# Supplementary note: sequence variants of a nanobody against a hybrid sensory kinase

The target was the hybrid sensory kinase in two-component regulatory system with RcsB and YojN, from Archaea; both chains are numbered sequentially from their first residue.

Target sequence: MLAGLDLNILLAEDNPINRKIALIALKKLGLKADTAENGQEVLVAMEEHHYDLVLMDIQMPEMDGIEATKNIRKRWSRGPKIIVITSIEAEMCRDLCYDAGADDYLNKPVKTDELGAAIERNMCDIGLHSAANAQALYV

Starting nanobody, the first template: EVQLVESGGGLVQPGGSLRLSCAASGGTVPILSMGWFRQAPGKEREFVAAIALNSGVTAYADSVKGRFTISADNSKNTAYLQMNSLKPEDTAVYYCAKVDYSGRLDWGQGTLVTVSS

Folding the sequences together gives this model.
Amino acid sequence: MLAGLDLNILLAEDNPINRKIALIALKKLGLKADTAENGQEVLVAMEEHHYDLVLMDIQMPEMDGIEATKNIRKRWSRGPKIIVITSIEAEMCRDLCYDAGADDYLNKPVKTDELGAAIERNMCDIGLHSAANAQALYV
Amino acid sequence: EVQLVESGGGLVQPGGSLRLSCAASGGTVPILSMGWFRQAPGKEREFVAAIALNSGVTAYADSVKGRFTISADNSKNTAYLQMNSLKPEDTAVYYCAKVDYSGRLDWGQGTLVTVSS
Repeated sequence: MLAGLDLNILLAEDNPINRKIALIALKKLGLKADTAENGQEVLVAMEEHHYDLVLMDIQMPEMDGIEATKNIRKRWSRGPKIIVITSIEAEMCRDLCYDAGADDYLNKPVKTDELGAAIERNMCDIGLHSAANAQALYV
Repeated sequence: EVQLVESGGGLVQPGGSLRLSCAASGGTVPILSMGWFRQAPGKEREFVAAIALNSGVTAYADSVKGRFTISADNSKNTAYLQMNSLKPEDTAVYYCAKVDYSGRLDWGQGTLVTVSS
């Protein structure tokens, strides 16, 4: 399913080990991503390129992922889907991410099946105009 | 070494107001967010409100939306919970919590809020 899609994905992760784990999980799904190492780099990347999906870590230097999410939603009315991926397990951080404008939340370490499921359910919203979603509307 | 000092609890009549404060100290890692949870006797601890210190993003439990307001003073690592229109069901021990950028969660010792005639 996902391997046939040309998704523009940005992975925001400052830890090189976590970044590699996420890129490997994406590769197993047939996907690839550009990378950013803090929230400011996310905003710069979005000014220069179109992204369908941002995989956003909270724990980043300079601008954390909650702040980056808020800024994306403030600046881009039709911005990307944002899936937060973090090692923070505290309930209040999940709620803060959703209130900042995130679409989904996953815990580290990134597992390929959980990542794929999260992308599929959020890509369904992105692809409401796709042929697959259009078939569901035909009676 | 991390300390969360809570204050502002007490007894109040229904419809009244209280303001809780929580000051964090002793940590070496910057604080990402602060918030409150509460626990009534015989119940599980439940989320009340949180604030992300750098962005100002807030989150509230549905049961307190419109009545409680969380705020923070980043220069003092202090969060405040303004509790208005208090109801007997708000009676609980209120626990301050903070999460730092390493993901470490720390808790205060709690302050009792009693809403009763």

No laboratory measurement stands behind this note: the structures were computed, and each mutation's effect was called from how a structure prediction model scored the interface.

## 1. S to A at position 33 and A to F at position 52

In the variant carrying S to A at position 33 (CDR1) and A to F at position 52 (CDR2), the binder's hold on the target was predicted to be much weaker. In the template, S33 lightly touched the target's M92, C93 and L96, while A52 sat against the target's I66. The model could not place the variant with confidence, so no new contacts can be read. Phenylalanine is far bulkier than alanine and may have been too large beside I66, but the two mutations were not separated. The template stayed as it was.

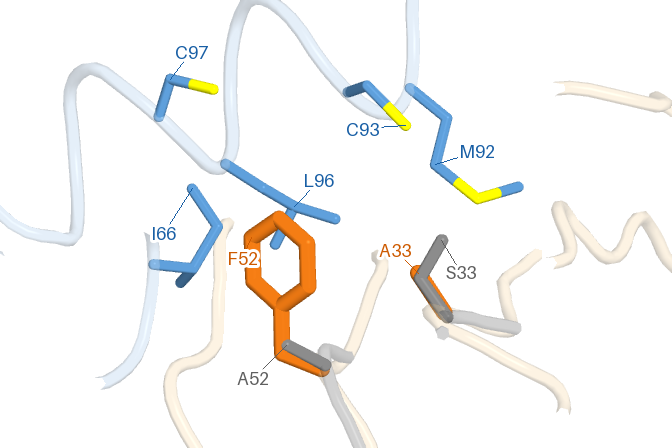
Close-up of S33A and A52F, with the old side chains in gray, the new ones in orange and target residues I66, M92, C93, L96 and C97 in blue. The close-ups each come from a single predicted structure, whose polar contacts are dashed; some don't hold up in repeat predictions, and the text doesn't count them.

## 2. L to H at position 32 and A to M at position 52

Relative to the template, L to H at position 32 (CDR1) together with A to M at position 52 (CDR2) seemed to disfavor complex formation strongly, by prediction. L32 had rested against the target's I58 and D64, and A52 against its I66. Here too the modelled complex was too uncertain to show what replaced those contacts. Histidine is more polar than leucine and so probably a poorer partner for I58, while methionine again put a larger side chain at position 52. Either change, or both, could account for the loss, and neither was carried forward.

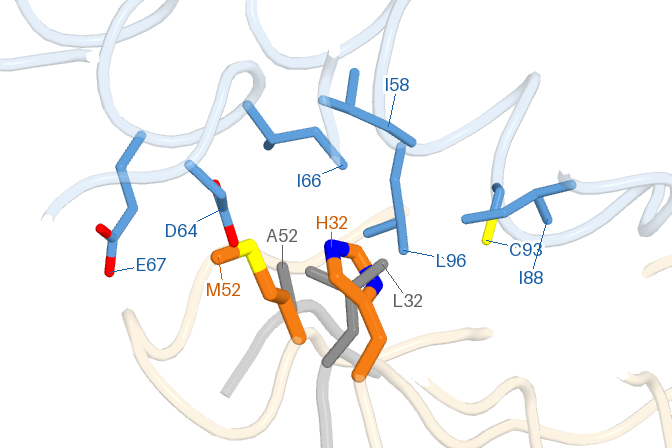
Close-up of L32H and A52M with target residues I58, D64, I66, E67, I88, C93 and L96.

## 3. P to G at position 30 and L to E at position 105

Predicted binding with P to G at position 30 (CDR1) and L to E at position 105 (CDR3) improved, and both mutations entered the template. Neither original residue had a steady contact with the target. G30 gained none, whereas E105 came into light contact with the target's A90 and M92. Elsewhere, two framework contacts disappeared: F37 with the target's M92, and F47 with its D95. Since neither A90 nor M92 is charged, the new contacts gave glutamate no obvious partner. The contacts do not explain the gain, and it cannot be assigned to one mutation.

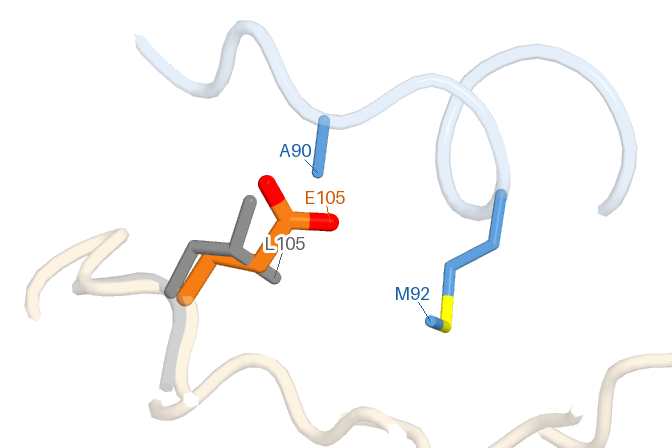
Close-up of L105E with target residues A90 and M92.

## 4. V to L at position 57

My guess, from the prediction, was that V to L at position 57 (CDR2) weakened binding by a large margin. V57 had touched the target's I66, K70, L96, D99 and A100. L57 kept only L96 and A100. Three contacts appeared elsewhere, from F37 to M92, F47 to D95 and V99 to I88 on the target, but they did not offset the change. Both side chains are hydrophobic, so size and shape are the likelier problem: leucine is larger and seems to have fitted this spot less well. With a single mutation, the effect belongs to position 57. V57 was kept.

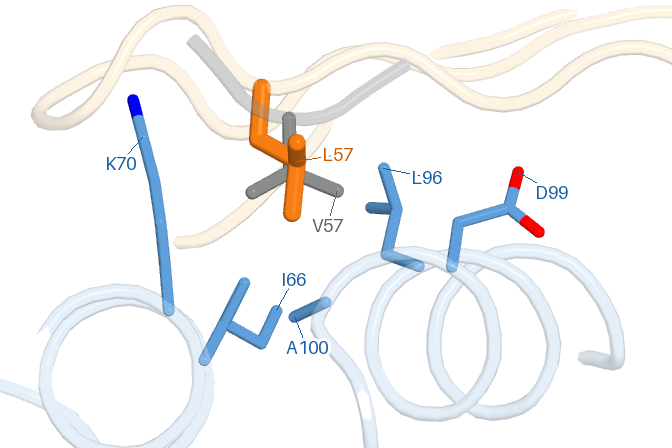
Close-up of V57L with target residues I66, K70, L96, D99 and A100.

## 5. V to S at position 57 and V to L at position 99

Let's talk about V to S at position 57 (CDR2) with V to L at position 99 (CDR3). The pair was predicted to hurt binding badly. V57 held the same broad contact with the target's I66, K70, L96, D99 and A100, and V99 lay against the target's M92 and C93. The variant had no trustworthy modelled pose. Serine is smaller and more polar than valine, so it would be expected to give less hydrophobic contact with I66, L96 and A100. Leucine at position 99 may have added to the trouble, but its share is unknown. The template did not change.

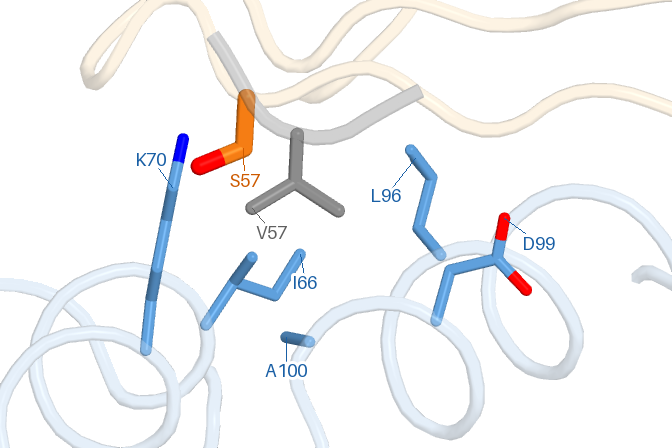
Close-up of V57S with target residues I66, K70, L96, D99 and A100.

## 6. L to Q at position 32 and G to S at position 35

After L to Q at position 32 and G to S at position 35, both in CDR1, the binder likely bound much more loosely, according to the prediction. L32 had covered the target's I58 and D64, while G35 made only slight contact with M92. The new arrangement could not be modelled reliably. Glutamine is polar where leucine is hydrophobic, which probably suited I58 less well. Serine also added a side chain where glycine had none, so the loss cannot be pinned on position 32 alone. Both original residues were retained.

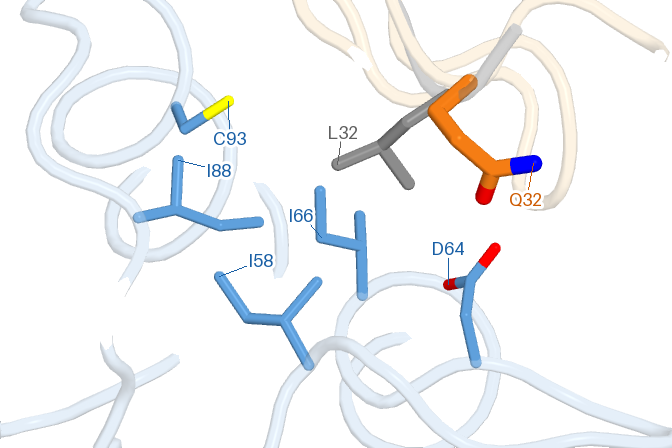
Close-up of L32Q, with the variant laid onto the earlier design's pose, and target residues I58, D64, I66, I88 and C93.

## 7. A to L at position 59

In the variant with A to L at position 59 (CDR2), the binder's hold on the target was predicted to be much weaker. A59 had touched the target's D95 and L96; L59 touched D95 and D99 instead. The neighborhood shifted as well. F37 exchanged the target's E91 for M92, while F47 and V99 both lost M92. Leucine's extra bulk probably disturbed a closely fitted region, since this lone mutation came with changes at several other binder residues. A59 remained in the template.

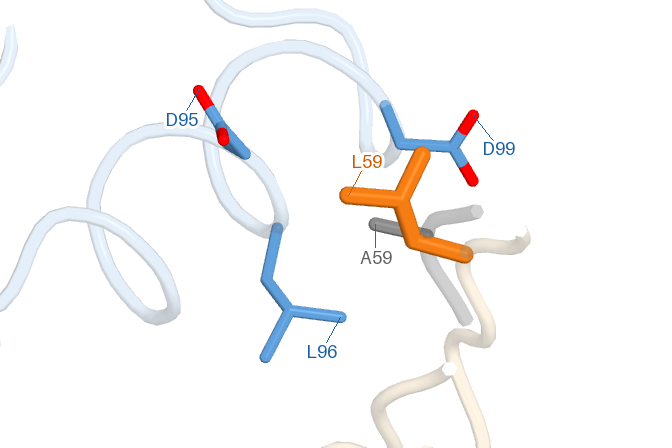
Close-up of A59L with target residues D95, L96 and D99.

## 8. S to P at position 33 and V to I at position 57

Relative to the template, S to P at position 33 (CDR1) with V to I at position 57 (CDR2) seemed to disfavor the predicted complex strongly. S33 had light contact with the target's M92, C93 and L96; V57 reached I66, K70, L96, D99 and A100. No dependable pose was available for the variant. Isoleucine is only slightly larger than valine, but proline restricts the backbone and may have disturbed CDR1. The result does not show which mutation mattered more. Neither was adopted.

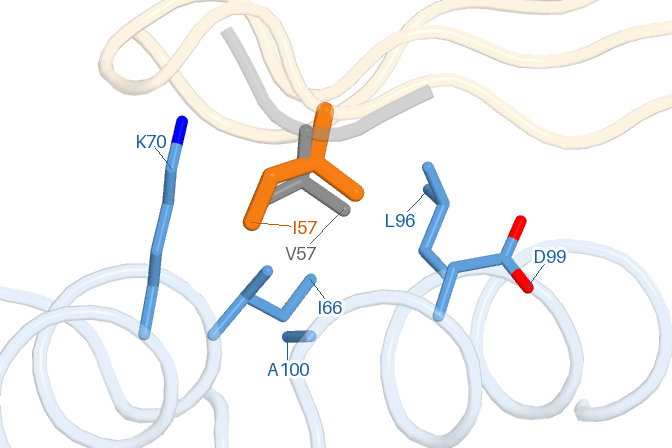
Close-up of V57I with target residues I66, K70, L96, D99 and A100.

## 9. L to I at position 32

Predicted binding with L to I at position 32 (CDR1) worsened greatly. L32 had contacted the target's I58 and D64, and I32 kept only I58. F47 gained contact with the target's D95 and N54 a hydrogen bond to D64, but the backbone hydrogen bond from S102 to the target's Q59 was lost. Leucine and isoleucine are similar in size and both hydrophobic, so the difference probably lay in side-chain shape. This mutation was tested alone, which ties the effect to position 32. L32 stayed.

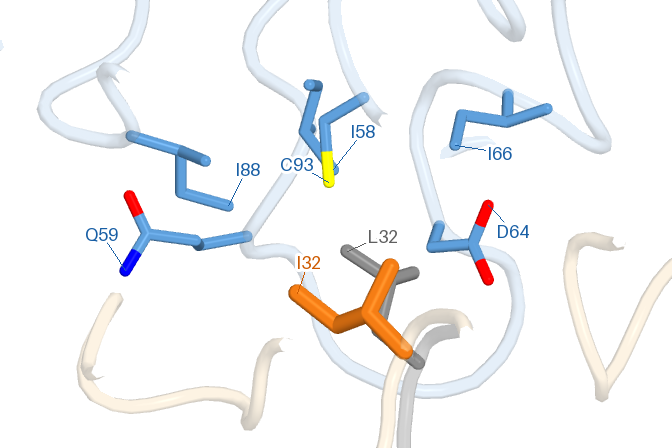
Close-up of L32I with target residues I58, Q59, D64, I66, I88 and C93.

## 10. V to Y at position 29 and S to T at position 33

My guess, again from the prediction, was that V to Y at position 29 and S to T at position 33, both in CDR1, strengthened binding. Both were carried forward. Position 29 had no steady target contact before or after. At position 33, serine's slight contact with M92, C93 and L96 became firmer threonine contact with the target's L96, and F37 regained M92. Threonine's additional methyl group may have helped against L96. Even so, the mutations were made together, and Y29 could have contributed in a way the contacts do not show.

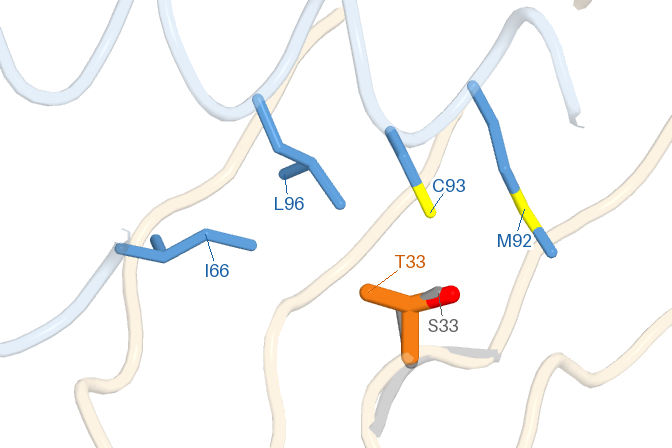
Close-up of S33T with target residues I66, M92, C93 and L96.

## 11. T to H at position 33 and Y to K at position 101

Let's talk about T to H at position 33 (CDR1) and Y to K at position 101 (CDR3). Together they were predicted to hurt binding severely. T33 had rested on the target's L96. Y101 had a backbone hydrogen bond to Q59, another hydrogen bond to D64, and side-chain contact with D64. The model offered no reliable view of the replacements. Lysine's positive charge could in principle attract D64, but it lacks tyrosine's aromatic ring, and any such attraction did not rescue the pair. Histidine may also have been a poor match for L96. The template was unchanged.

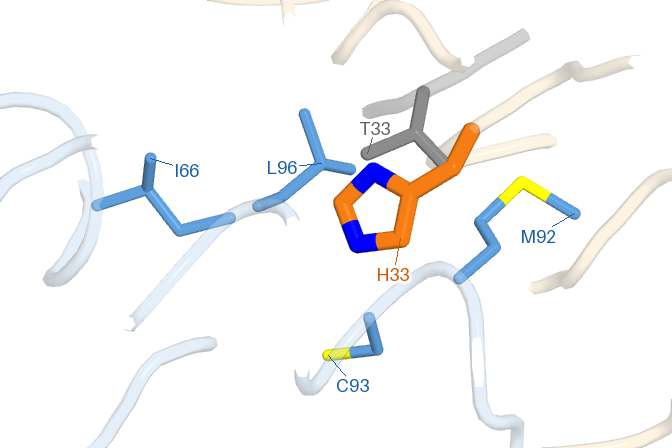
Close-up of T33H with target residues I66, M92, C93 and L96.

## 12. S to D at position 55 and G to N at position 103

After S to D at position 55 (CDR2) and G to N at position 103 (CDR3), the binder likely bound far more loosely, by prediction. S55 had lain against the target's E67 and made a backbone hydrogen bond to K70. G103 had only brushed Q59 and I88. The variant's contacts could not be resolved with confidence. Aspartate would bring a negative charge close to E67, also negative, so repulsion is a plausible cost, though asparagine's added bulk at position 103 might have contributed. S55 and G103 were both kept.

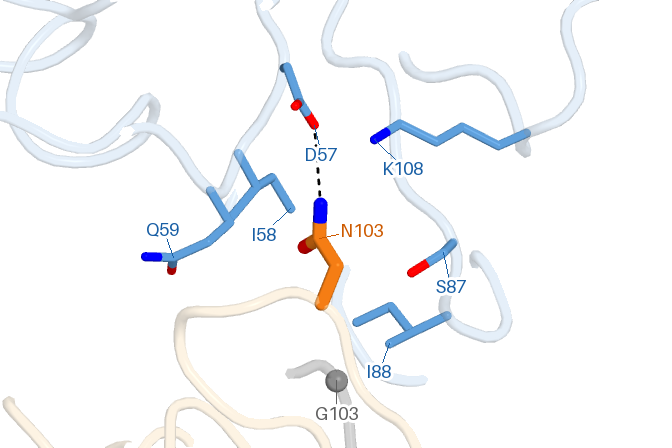
Close-up of G103N with target residues D57, I58, Q59, S87, I88 and K108.

## 13. L to P at position 32 and A to V at position 59

In the variant with L to P at position 32 (CDR1) and A to V at position 59 (CDR2), the binder's predicted hold on the target was much weaker. In this template, L32 contacted the target's I58, D64 and I66, while A59 contacted D95, L96 and D99. What became of those contacts is unclear, because the modelled pose was not reliable. Proline constrains the backbone and lacks leucine's longer side chain; valine is bulkier than alanine. Either could have been harmful, and their effects were not separated. Neither mutation was kept.

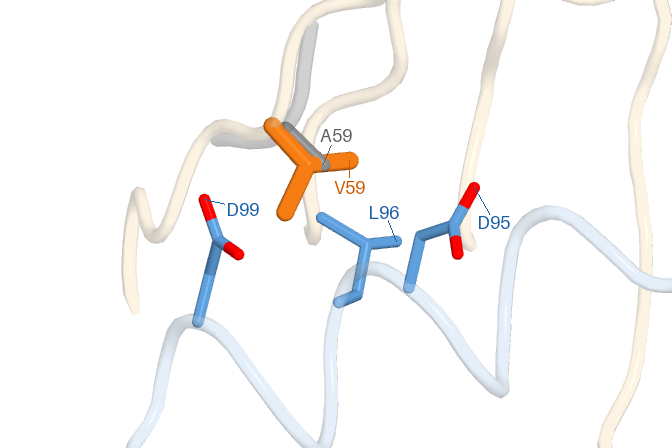
Close-up of A59V, with the variant laid onto the earlier design's pose, and target residues D95, L96 and D99.

## 14. M to V at position 34 and V to M at position 57

Relative to the template, M to V at position 34 (CDR1) with V to M at position 57 (CDR2) seemed to disfavor complex formation strongly, as computed. M34 had only slight contact with the target's M92, whereas V57 spanned I66, K70, L96, D99 and A100. The prediction did not settle on a credible arrangement. Methionine is longer than valine and may not have fitted the space at position 57, but the change at position 34 prevents a firm assignment. The template kept M34 and V57.

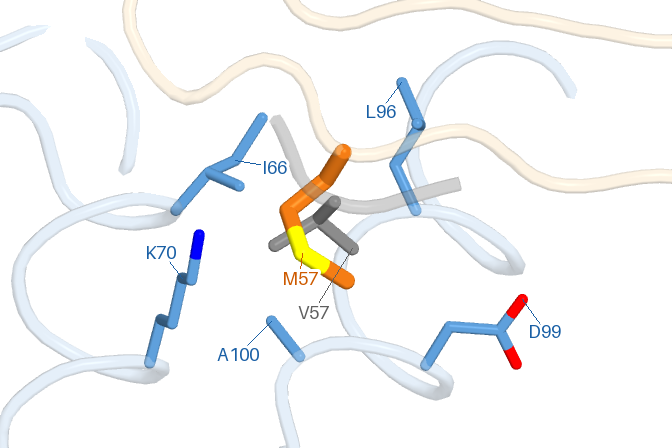
Close-up of V57M with target residues I66, K70, L96, D99 and A100.

## 15. T to M at position 33

Predicted binding with T to M at position 33 (CDR1) improved, and M33 became part of the template. T33 had contacted only the target's L96, while M33 reached M92, C93 and L96. Some neighboring contacts were given up: F37 lost M92, and V99 lost both M92 and C93. Methionine's longer hydrophobic side chain probably covered this patch better by itself than threonine had. Because nothing else was mutated, this gain can be credited to position 33.

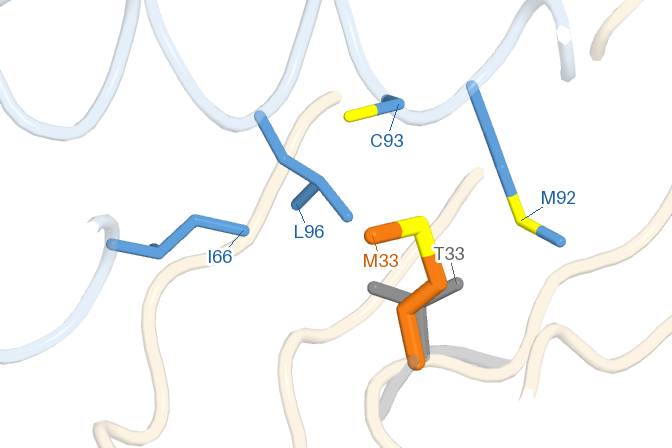
Close-up of T33M with target residues I66, M92, C93 and L96.

## 16. L to Y at position 32 and K to I at position 98

My guess, on the computed evidence, was that L to Y at position 32 (CDR1) with K to I at position 98 (CDR3) weakened binding by a wide margin. Y32 kept L32's contacts with the target's I58 and D64, added I88, and formed a side-chain hydrogen bond to the backbone of I58. Position 98 touched M92 only lightly before and after, and V99 gained M92. However, Y101 lost its side-chain contact with D64, and S102 lost its backbone hydrogen bond to Q59. Tyrosine's bulk may have displaced these CDR3 contacts, although K98I could have played a part. The template stood.

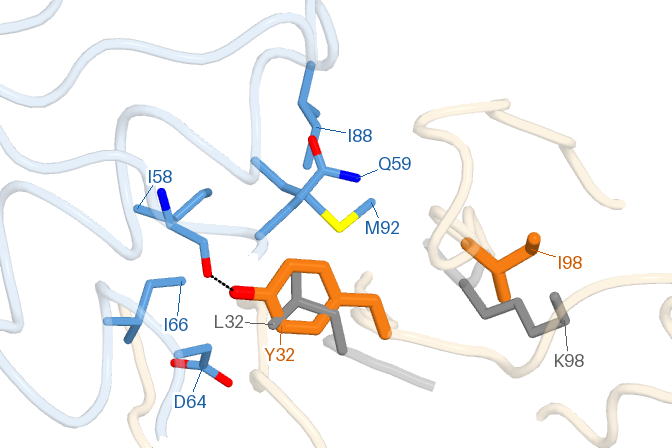
Close-up of L32Y and K98I with target residues I58, Q59, D64, I66, I88 and M92.

## 17. I to Y at position 51 and S to V at position 102

Let's talk about I to Y at position 51 (CDR2) and S to V at position 102 (CDR3). Together they were predicted to leave binding about the same, and the template was retained. Position 51 made only slight contact with the target's L96 in either form. The hydrogen bond from position 102 to Q59 survived, as it could, because it comes from the backbone rather than the side chain. Elsewhere, F37 gained M92, A52 gained L96, and N54 gained a hydrogen bond to D64. In exchange, L32 lost I58, and Y101 lost both its hydrogen bond to and its contact with D64. These gains and losses may have roughly balanced.

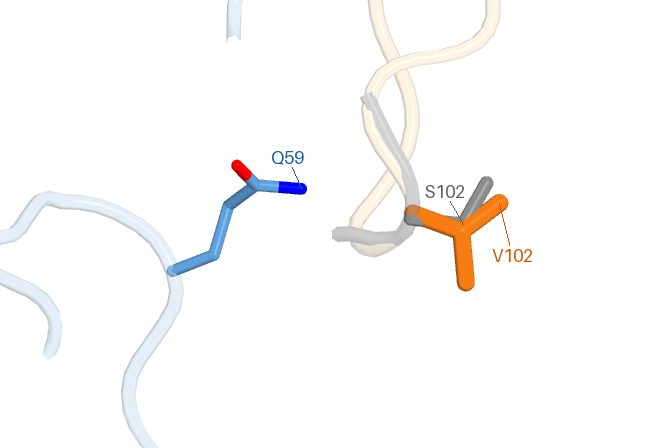
Close-up of S102V with target residue Q59.

## The final design

The best design overall was the template that emerged from the T33M variant. It differed from the start by V29Y, P30G, S33M and L105E, and was predicted to bind far better, with a confidently modelled interface.

Final nanobody: EVQLVESGGGLVQPGGSLRLSCAASGGTYGILMMGWFRQAPGKEREFVAAIALNSGVTAYADSVKGRFTISADNSKNTAYLQMNSLKPEDTAVYYCAKVDYSGREDWGQGTLVTVSS

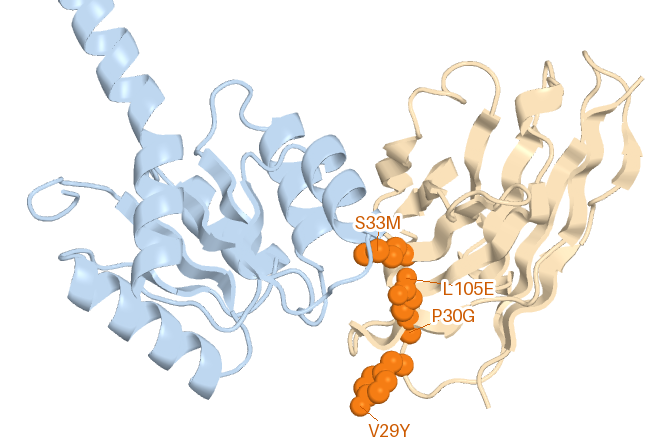
The whole final complex, with the target in pale blue, the binder in pale orange and the side chains that differ from the start as orange spheres.

## What this target wants from a binder

The predictions favored a mostly hydrophobic binder surface, closely fitted to the target's I66, M92, C93, L96 and A100, with polar contacts at its edge.

Position 57 called for valine. Leucine alone was much worse, and serine, isoleucine and methionine all failed in pairs, so both larger and more polar replacements look risky. Position 59 favored small alanine: leucine alone was harmful, and valine did poorly beside another mutation. Alanine also looks best at position 52, though phenylalanine and methionine were tested there only in pairs.

Position 32 favored leucine, and even isoleucine was much worse. Histidine, glutamine, proline and tyrosine also accompanied large losses, but always with a second mutation. Position 33 rewarded a longer hydrophobic side chain: methionine surpassed threonine on its own. Threonine had arrived in a favorable pair, while alanine, proline and histidine appeared in unfavorable ones.

In CDR3, Y101 is worth keeping for its contacts with Q59 and D64, although the evidence against lysine is confounded and the last variant lost the D64 contacts without a predicted penalty. Position 102 seems tolerant, since its hydrogen bond comes from the backbone. At position 55, serine is the safer choice, and a negative charge near the target's E67 is best avoided. Glutamate at position 105 and the changes at positions 29 and 30 came with gains, but their separate contributions remain unknown.